# Designing a nanobody against a TPP-binding domain protein

The target is a thiamine pyrophosphate enzyme TPP-binding domain-containing protein.

Target sequence: MSQLTLSEIALELLRRHPDAVIVSTCGFTSRELFNAADRPENFYLVGSMGMAAPIALGIALARPGRTVIALDGDGSLLMNLNVLPLLAAAGADLLHVVADNGMHESTGGQRTVQQADFTALARAAGYPHTVLVTDADELRAARLGPGLTLLHVLTGPRTAGAGRRVTHTPQELVSRVRTALAAPAPTTPTTPAAPARGTVLAGAAA

Starting nanobody, numbered sequentially: QVQLVESGGGLVQVGGSLRLSCVVSGSIENLALTGWYRQAPGKRREMVADIFDSGSAFYAGSVKGRFTISRDNAKKTSYLQMNNVKPEDTGVYYCRLLRAGDYWGQGTQVTVSS

Predicted starting complex, target first:
């Protein structure tokens, strides 16, 4: 059974919610998201571990109806566990993802002393929904909302030196997200609107 | 910049087989997540199959065991092999590529006749 990659997590989330705003923690998490699916709606944090969830919370409160994803690593969430009761108390409607590359013991194994039980922590903090995912089939089948959800995903080890570093400046990142957030909210949140650019009216004409 | 062109659609008899192709052109390094969707008249577009660059493939329940998605990374091409087709498989089939952007082809008609 092949281990999930952050690329697969990002692509599955975007398959479900192509208009999602993703706030990703600094370091390899943002680097991997950038290489997998860079888009104006991605906000890559620089140097601020533990801030992905609070920033995503602010966006979710400011843009109700918009799908908002906080993308954390296990290390970044451990650095700021108090975000869990903060998000729970706010009643945020957002998806809080923990991409947990764990120690080498994560293959086939469950929670070791080196892996925090993030679903238990989130439940104790008041999250109404928590999901643990260990492979691609479980990710595809997972129910990820509505309402505040912690998605704990076990991933394989990161490849050292893989992919390009984020090339956008902090100013560009803020500008891109502000522009993306100024757009009207999507009209049909339950299924993706067929992307208009590749769909021709004559496509029905076959 | 990135274009997806479907081909291989047409008329096929119930129980028959058909192979759809989607060629990706333009400035793109890999195929990341490629998929096939379909839309029957009066219905919403639905996922048929998709495949990650890892090789993990997923199918709608209605086609599982009959359809197979595959890809040829060297040719930047995704394939949908449709076997034992049924009337409910009739519709416009769209290729989807998800990577740095969300790209869709223009669609190819598949019509299953009795």
């Amino acid at each position: 059974m092949s281990q999930l990659t952050l690329s697969e997590i990002a692509l599955e989330l975007l398959r479900r919610h192509p208009d999602a705003v993703i706030v990703s923690t600094c370091g390899f998490t943002s680097r991997e998201l950038f290489n997998a699916a860079d888009r104006p709606e991605n906000f890559y944090l620089v140097g601020s571990m533990g801030m992905a969830a609070p920033i995503a919370l602010g966006i979710a409160l400011a843009r109700p109806g918009r799908t908002v994803i906080a993308l954390d690593g296990d290390g970044s969430l451990l650095m700021n566990l108090n975000v869990l009761p903060l998000l729970a108390a706010a009643g945020a409607d957002l998806l809080h993802v923990v991409a947990d590359n764990g120690m080498h013991e994560s293959t086939g194994g469950q929670r070791t002393v080196q892996q925090a039980d993030f679903t238990a922590l989130a439940r104790a903090a008041g999250y109404p929904h928590t999901v643990l995912v260990t492979d691609a089939d479980e990710l595809r089948a997972a129910r990820l909302g509505p309402g505040l959800t912690l998605l704990h995903v076990l991933t394989g080890p990161r490849t050292a030196g893989a992919g390009r570093r984020v090339t956008h400046t902090p100013q560009e990142l803020v500008s891109r997200v502000r522009t993306a957030l100024a757009a009207p909210a999507p009209t049909t949140p339950t299924t993706p609107a067929a992307p208009a650019r590749g769909t021709v009216l004559a496509g029905a004409a076959a | 910049q990135v274009q997806l062109v479907e081909s291989g659609g047409g008329l096929v008899q119930v129980g028959g087989s058909l192979r759809l192709s989607c060629v990706v052109s333009g400035s793109i390094e890999n195929l990341a997540l490629t998929g096939w969707y379909r839309q029957a008249p009066g219905k919403r577009r639905e996922m048929v199959a998709d495949i990650f660059d890892s090789g993990s493939a997923f199918y709608a329940g209605s086609v599982k065991g009959r359809f197979t998605i595959s890809r040829d990374n060297a040719k930047k091409t995704s394939y949908l092999q449709m076997n034992n087709v049924k009337p409910e498989d009739t519709g416009v089939y769209y290729c989807r590529l998800l990577r740095a952007g969300d790209y869709w082809g223009q669609g190819t008609q598949v019509t299953v006749s009795s």

Every structure and every effect on binding described here is computed, not measured.

## CDR2 and nearby loops

Q: The starting design is our template. Its CDR2 rests F52 against target E8 and L11, and F58 against target A136, D137 and R140. Please excuse the basic question, but what does F52Y/F58N do to affinity?

A: It sharply reduces predicted affinity. No reliable pose emerges. Losing F58's broad hydrophobic face could be responsible, but this design cannot separate the two mutations.

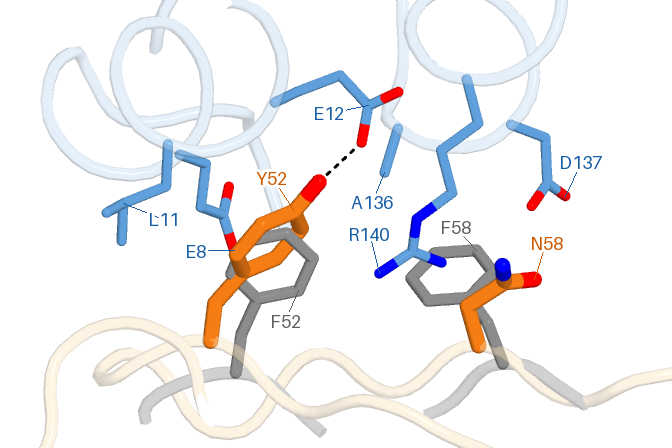
F52Y/F58N near target E8, L11, A136 and R140, with old side chains gray, new ones orange and target residues blue. These views use one predicted model apiece and draw its polar contacts as dashes; the text follows the consensus of the predictions, so the two can differ.

Q: Suppose F58W alone were introduced, enlarging the ring beside target A136, D137 and R140. What would happen to binding?

A: It would probably weaken greatly. The model cannot place the binder confidently, perhaps because tryptophan is too bulky for this patch.

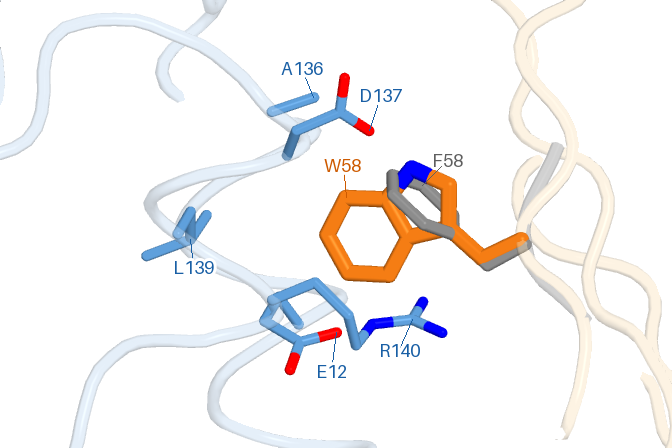
F58W laid onto the template's pose, near target A136, D137 and R140.

Q: Besides F58 on that patch, the binder has A100 in CDR3, grazing target A36 through R39. Relative to the template, would F58S/A100M be expected to raise or lower binding?

A: Lower it, most likely, and by a lot. The pose becomes uncertain. Serine may cover too little of the patch, though A100M could also contribute.

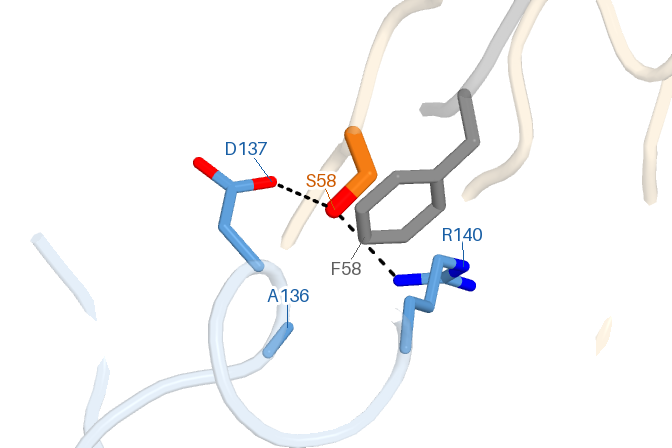
F58S near target A136, D137 and R140.

Q: D53 in CDR2 sits close to target E8, another negative charge. Is it true that D53N would leave binding unaffected?

A: Yes, predicted binding is essentially unaffected. The pose shifts and N53 just brushes target S7. The repulsion apparently costs little, and the template keeps D53.

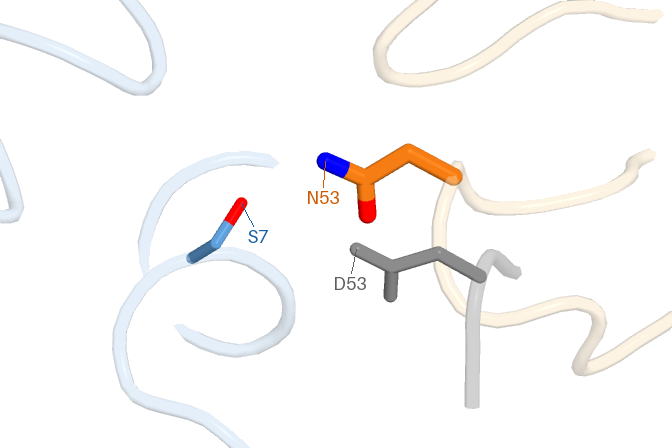
D53N near target S7.

Q: Binder F52 lies against target E8 and L11, while D102 in CDR3 skims target P18. Tell me if F52V/D102F compromises binding.

A: Yes, predicted binding is severely compromised, with no dependable pose. Valine may be too short to replace the ring, or the lost aspartate may matter.

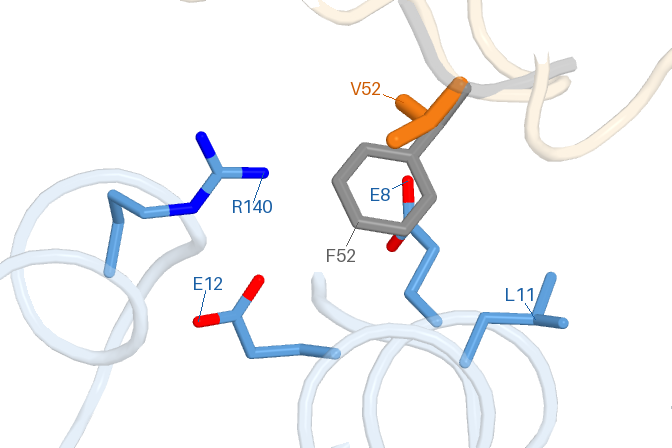
F52V laid onto the template's pose, near target E8 and L11.

## Around the target's L11 and R15

Q: L33 in CDR1 nestles against target L11 and R15, and S54 in CDR2 hydrogen-bonds to target E8. What happens to binding if we go with L33F/S54Y?

A: Predicted binding gets weaker. F33 keeps only R15, and Y54 leans on E8 without the hydrogen bond. In the shifted pose, binder D50 and F52 reach R15, but F52 leaves E8 and F58 leaves target A136 and D137. The two added rings may push the binder out of register.

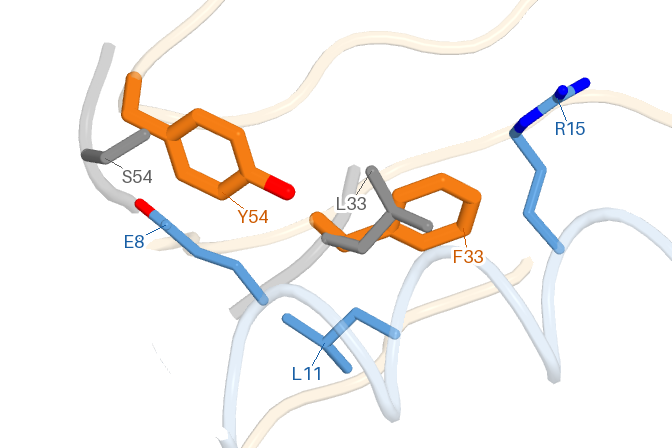
L33F/S54Y near target E8, L11 and R15.

Q: What does L33K do to affinity, given binder L33's place against target L11 and R15?

A: It greatly reduces predicted affinity and leaves the pose unresolved. A positive charge is probably unwelcome between a leucine and an arginine.

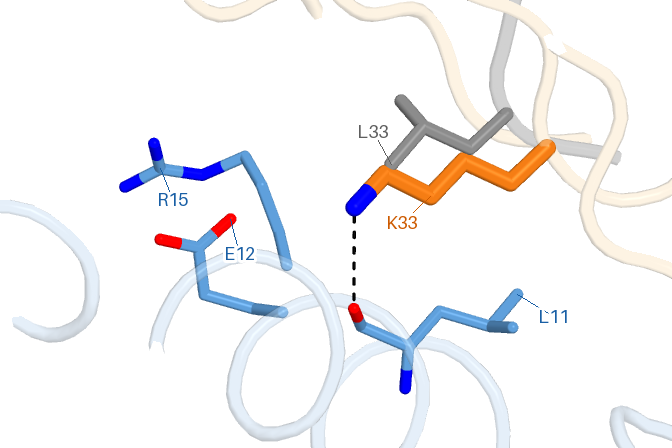
L33K laid into view near target L11, E12 and R15.

Q: R99 in CDR3 only brushes target L11, N35, A36 and A37. Suppose R99A were introduced. What would happen to binding?

A: It would likely improve. The pose shifts, and A99 stays in light contact with L11, A36 and A37. The contacts don't explain the gain, though shedding a long, charged side chain may let the loop settle. This design becomes the template.

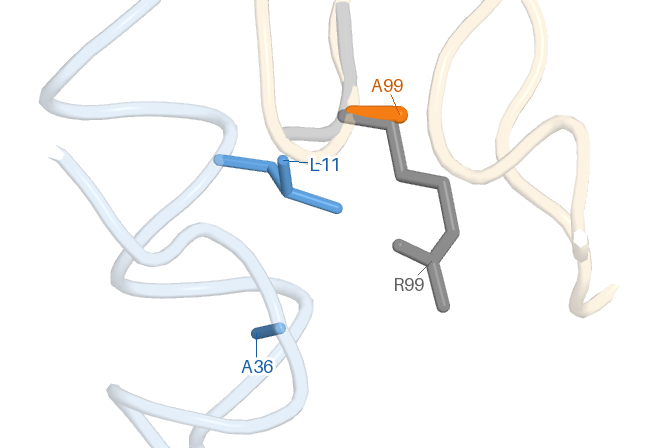
R99A near target L11 and A36, with the old binder laid onto the new pose.

Q: D50 in CDR2 forms a salt bridge with target R140. Relative to the new template, would D50Q be expected to raise or lower binding?

A: Lower it, most likely, and steeply. No credible pose is found. Neutral glutamine cannot form a salt bridge, which suggests that this charge pair anchors the interface.

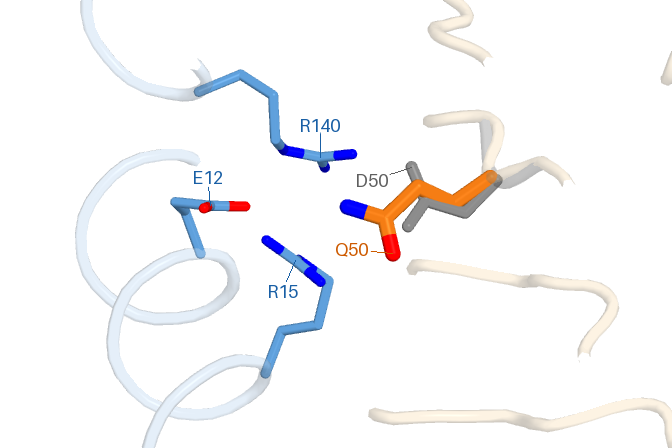
D50Q laid onto the template's pose, near target E12, R15 and R140.

Q: R96 in CDR3 lies along target R15. Is it true that R96L would leave binding unaffected?

A: No, predicted binding would drop sharply, and the binder's placement becomes unclear. Leucine probably lacks the reach and polar tip needed here.

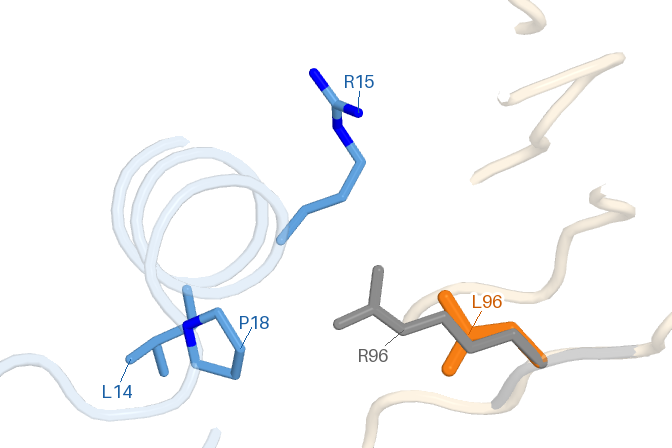
R96L laid onto the template's pose, near target L14, R15 and P18.

Q: Binder L33 covers target L11 and R15, and S54 hydrogen-bonds to target E8. Tell me if L33G/S54A compromises binding.

A: Yes, predicted binding is badly compromised, and no trustworthy pose remains. The design gives up both a hydrophobic side chain and a hydroxyl, and either loss could be responsible.

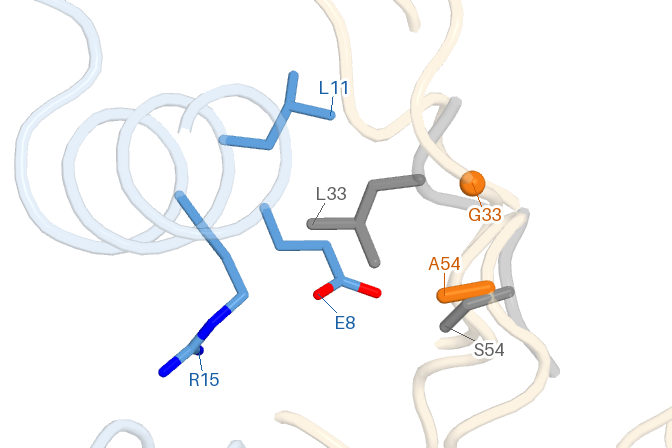
L33G/S54A laid onto the template's pose, near target E8, L11 and R15.

## CDR3 beside the target's L14 and P18

Q: In the template, L98 contacts target L11, L14 and R15. What happens to binding if we go with L98I?

A: Predicted binding improves. I98 keeps L14 and R15 but releases L11, and the shifted pose brings binder D102 against target P18. Branching nearer the backbone may seat the loop better. The template now carries R99A/L98I.

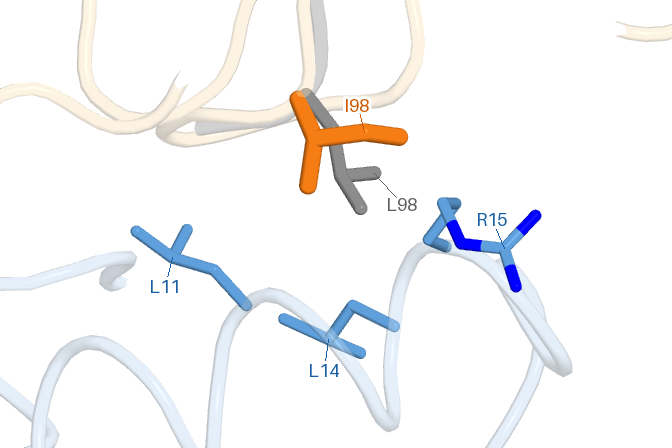
L98I near target L11, L14 and R15, with the old binder laid onto the new pose.

Q: With binder D102 now resting on target P18, what does D102M do to affinity?

A: It reduces predicted affinity substantially. M102 still meets P18 and I98 gains target L11, but in the altered pose F52 loses L11 and R96 loses target R15. The aspartate may help hold R96 in position.

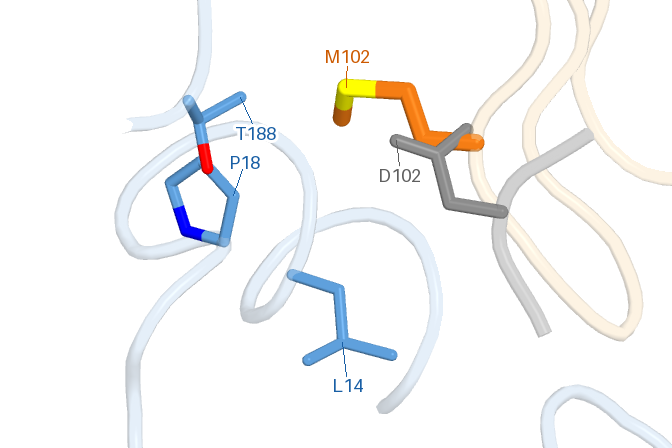
D102M near target L14, P18 and T188.

Q: Binder R96 lies against target R15 and hydrogen-bonds to its backbone. Suppose R96S were introduced. What would happen to binding?

A: It would probably weaken drastically. The binder moves: S96 grazes target R197, which also meets I98, D102 and W104. As with leucine, losing arginine's long hydrogen-bond donor seems to undo the hold on R15.

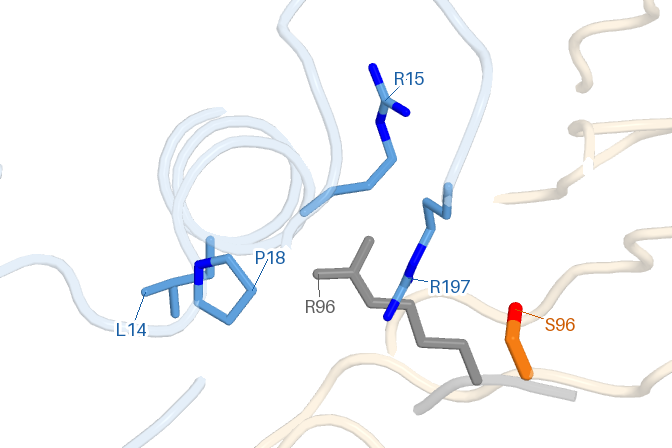
R96S with target L14, R15, P18 and R197.

## CDR2 around the target's E8 and R140

Q: Binder F52 contacts target E8 and L11, while S56 in CDR2 hardly reaches E8. Relative to the template, would F52Y/S56R be expected to raise or lower binding?

A: Raise it, most likely. Y52 keeps its contacts and adds hydrogen bonds to target E12 and R140. R56 forms a salt bridge with E8, hydrogen-bonds to target S2 and the backbone of S2 and Q3, and rests on target A136. As the pose adjusts, binder D53 hydrogen-bonds to target S7 and S54 presses against E8. Either mutation could supply the gain, and both join the template.

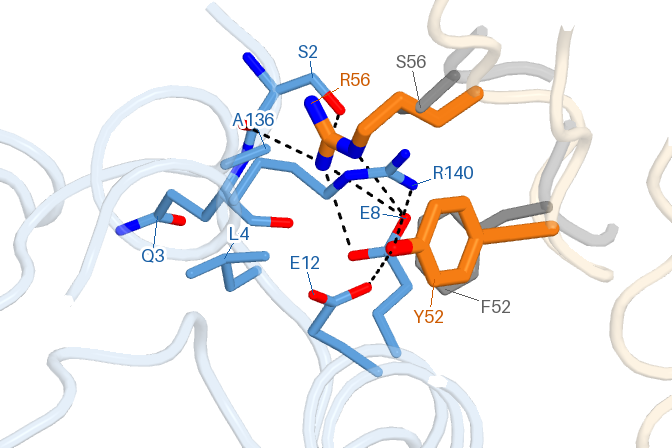
F52Y/S56R near target S2, Q3, E8, E12, A136 and R140.

Q: Binder Y52 hydrogen-bonds to target E12 and R140. Is it true that Y52F would leave binding unaffected?

A: Yes, predicted binding is essentially unaffected. F52 lacks those bonds but still covers target E8 and L11. The hydroxyl thus seems dispensable, pointing to S56R as the main source of the preceding gain. The template keeps Y52.

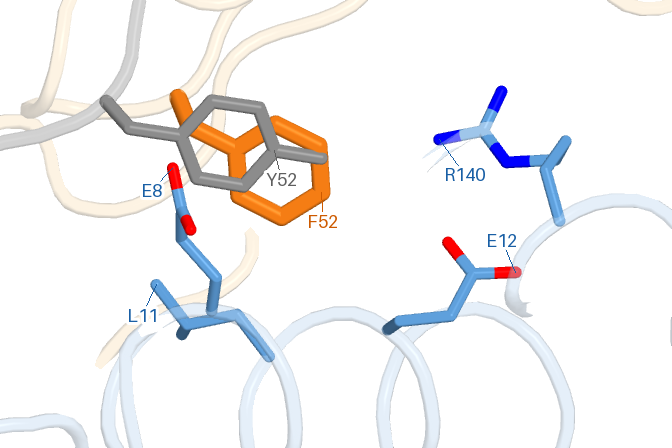
Y52F near target E8, L11, E12 and R140.

Q: Binder F58 covers target A136, D137 and R140, and I98 meets target L14 and R15. Tell me if F58M/I98V compromises binding.

A: No, predicted binding is intact. Both replacements keep the same partners, and binder Y37 gains a hydrogen bond to R15. Moderately sized hydrophobic side chains appear sufficient at both sites. The template stays unchanged.

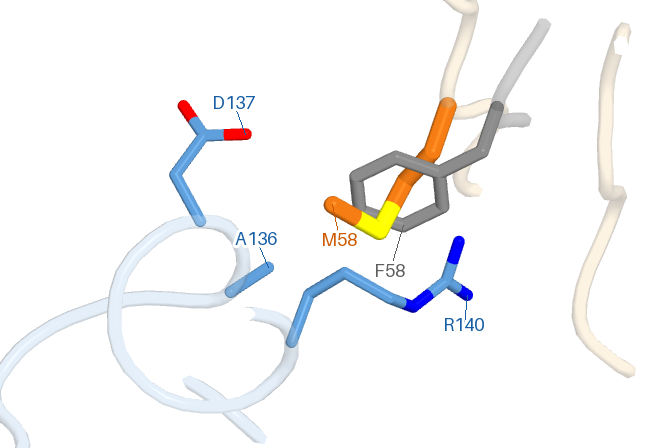
F58M near target A136, D137 and R140.

## What this target wants

The best design carries F52Y/S56R/L98I/R99A. It has a confidently modelled interface and is predicted to bind far better than the start.

Final sequence: QVQLVESGGGLVQVGGSLRLSCVVSGSIENLALTGWYRQAPGKRREMVADIYDSGRAFYAGSVKGRFTISRDNAKKTSYLQMNNVKPEDTGVYYCRLIAAGDYWGQGTQVTVSS

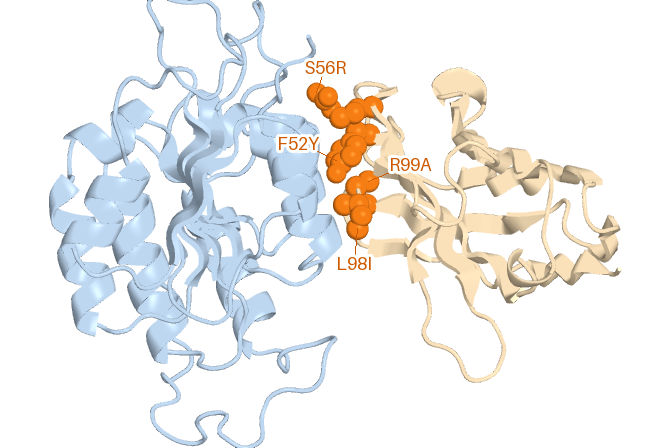
The final complex, with the target pale blue, the binder pale orange and side chains that differ from the start as orange spheres.

The predictions favor hydrophobic cover for the target helix running from E8 to R15: leucine at binder position 33, phenylalanine or tyrosine at 52, and isoleucine, or possibly valine, at 98. Against target A136, D137 and R140, position 58 suits phenylalanine or, apparently, methionine.

They also favor well-placed polar anchors: binder D50 for target R140, R56 for target E8 and the N-terminus, and R96 for the backbone of target R15. Keep D102, and probably S54, which changes only in paired mutations. Position 99 does better with alanine than arginine, while 53 accepts aspartate or asparagine.

Avoid lysine at 33, tryptophan at 58, and neutral replacements at 50, 96 or 102. Small polar residues at 58 are also suspect, although they appear only alongside other mutations.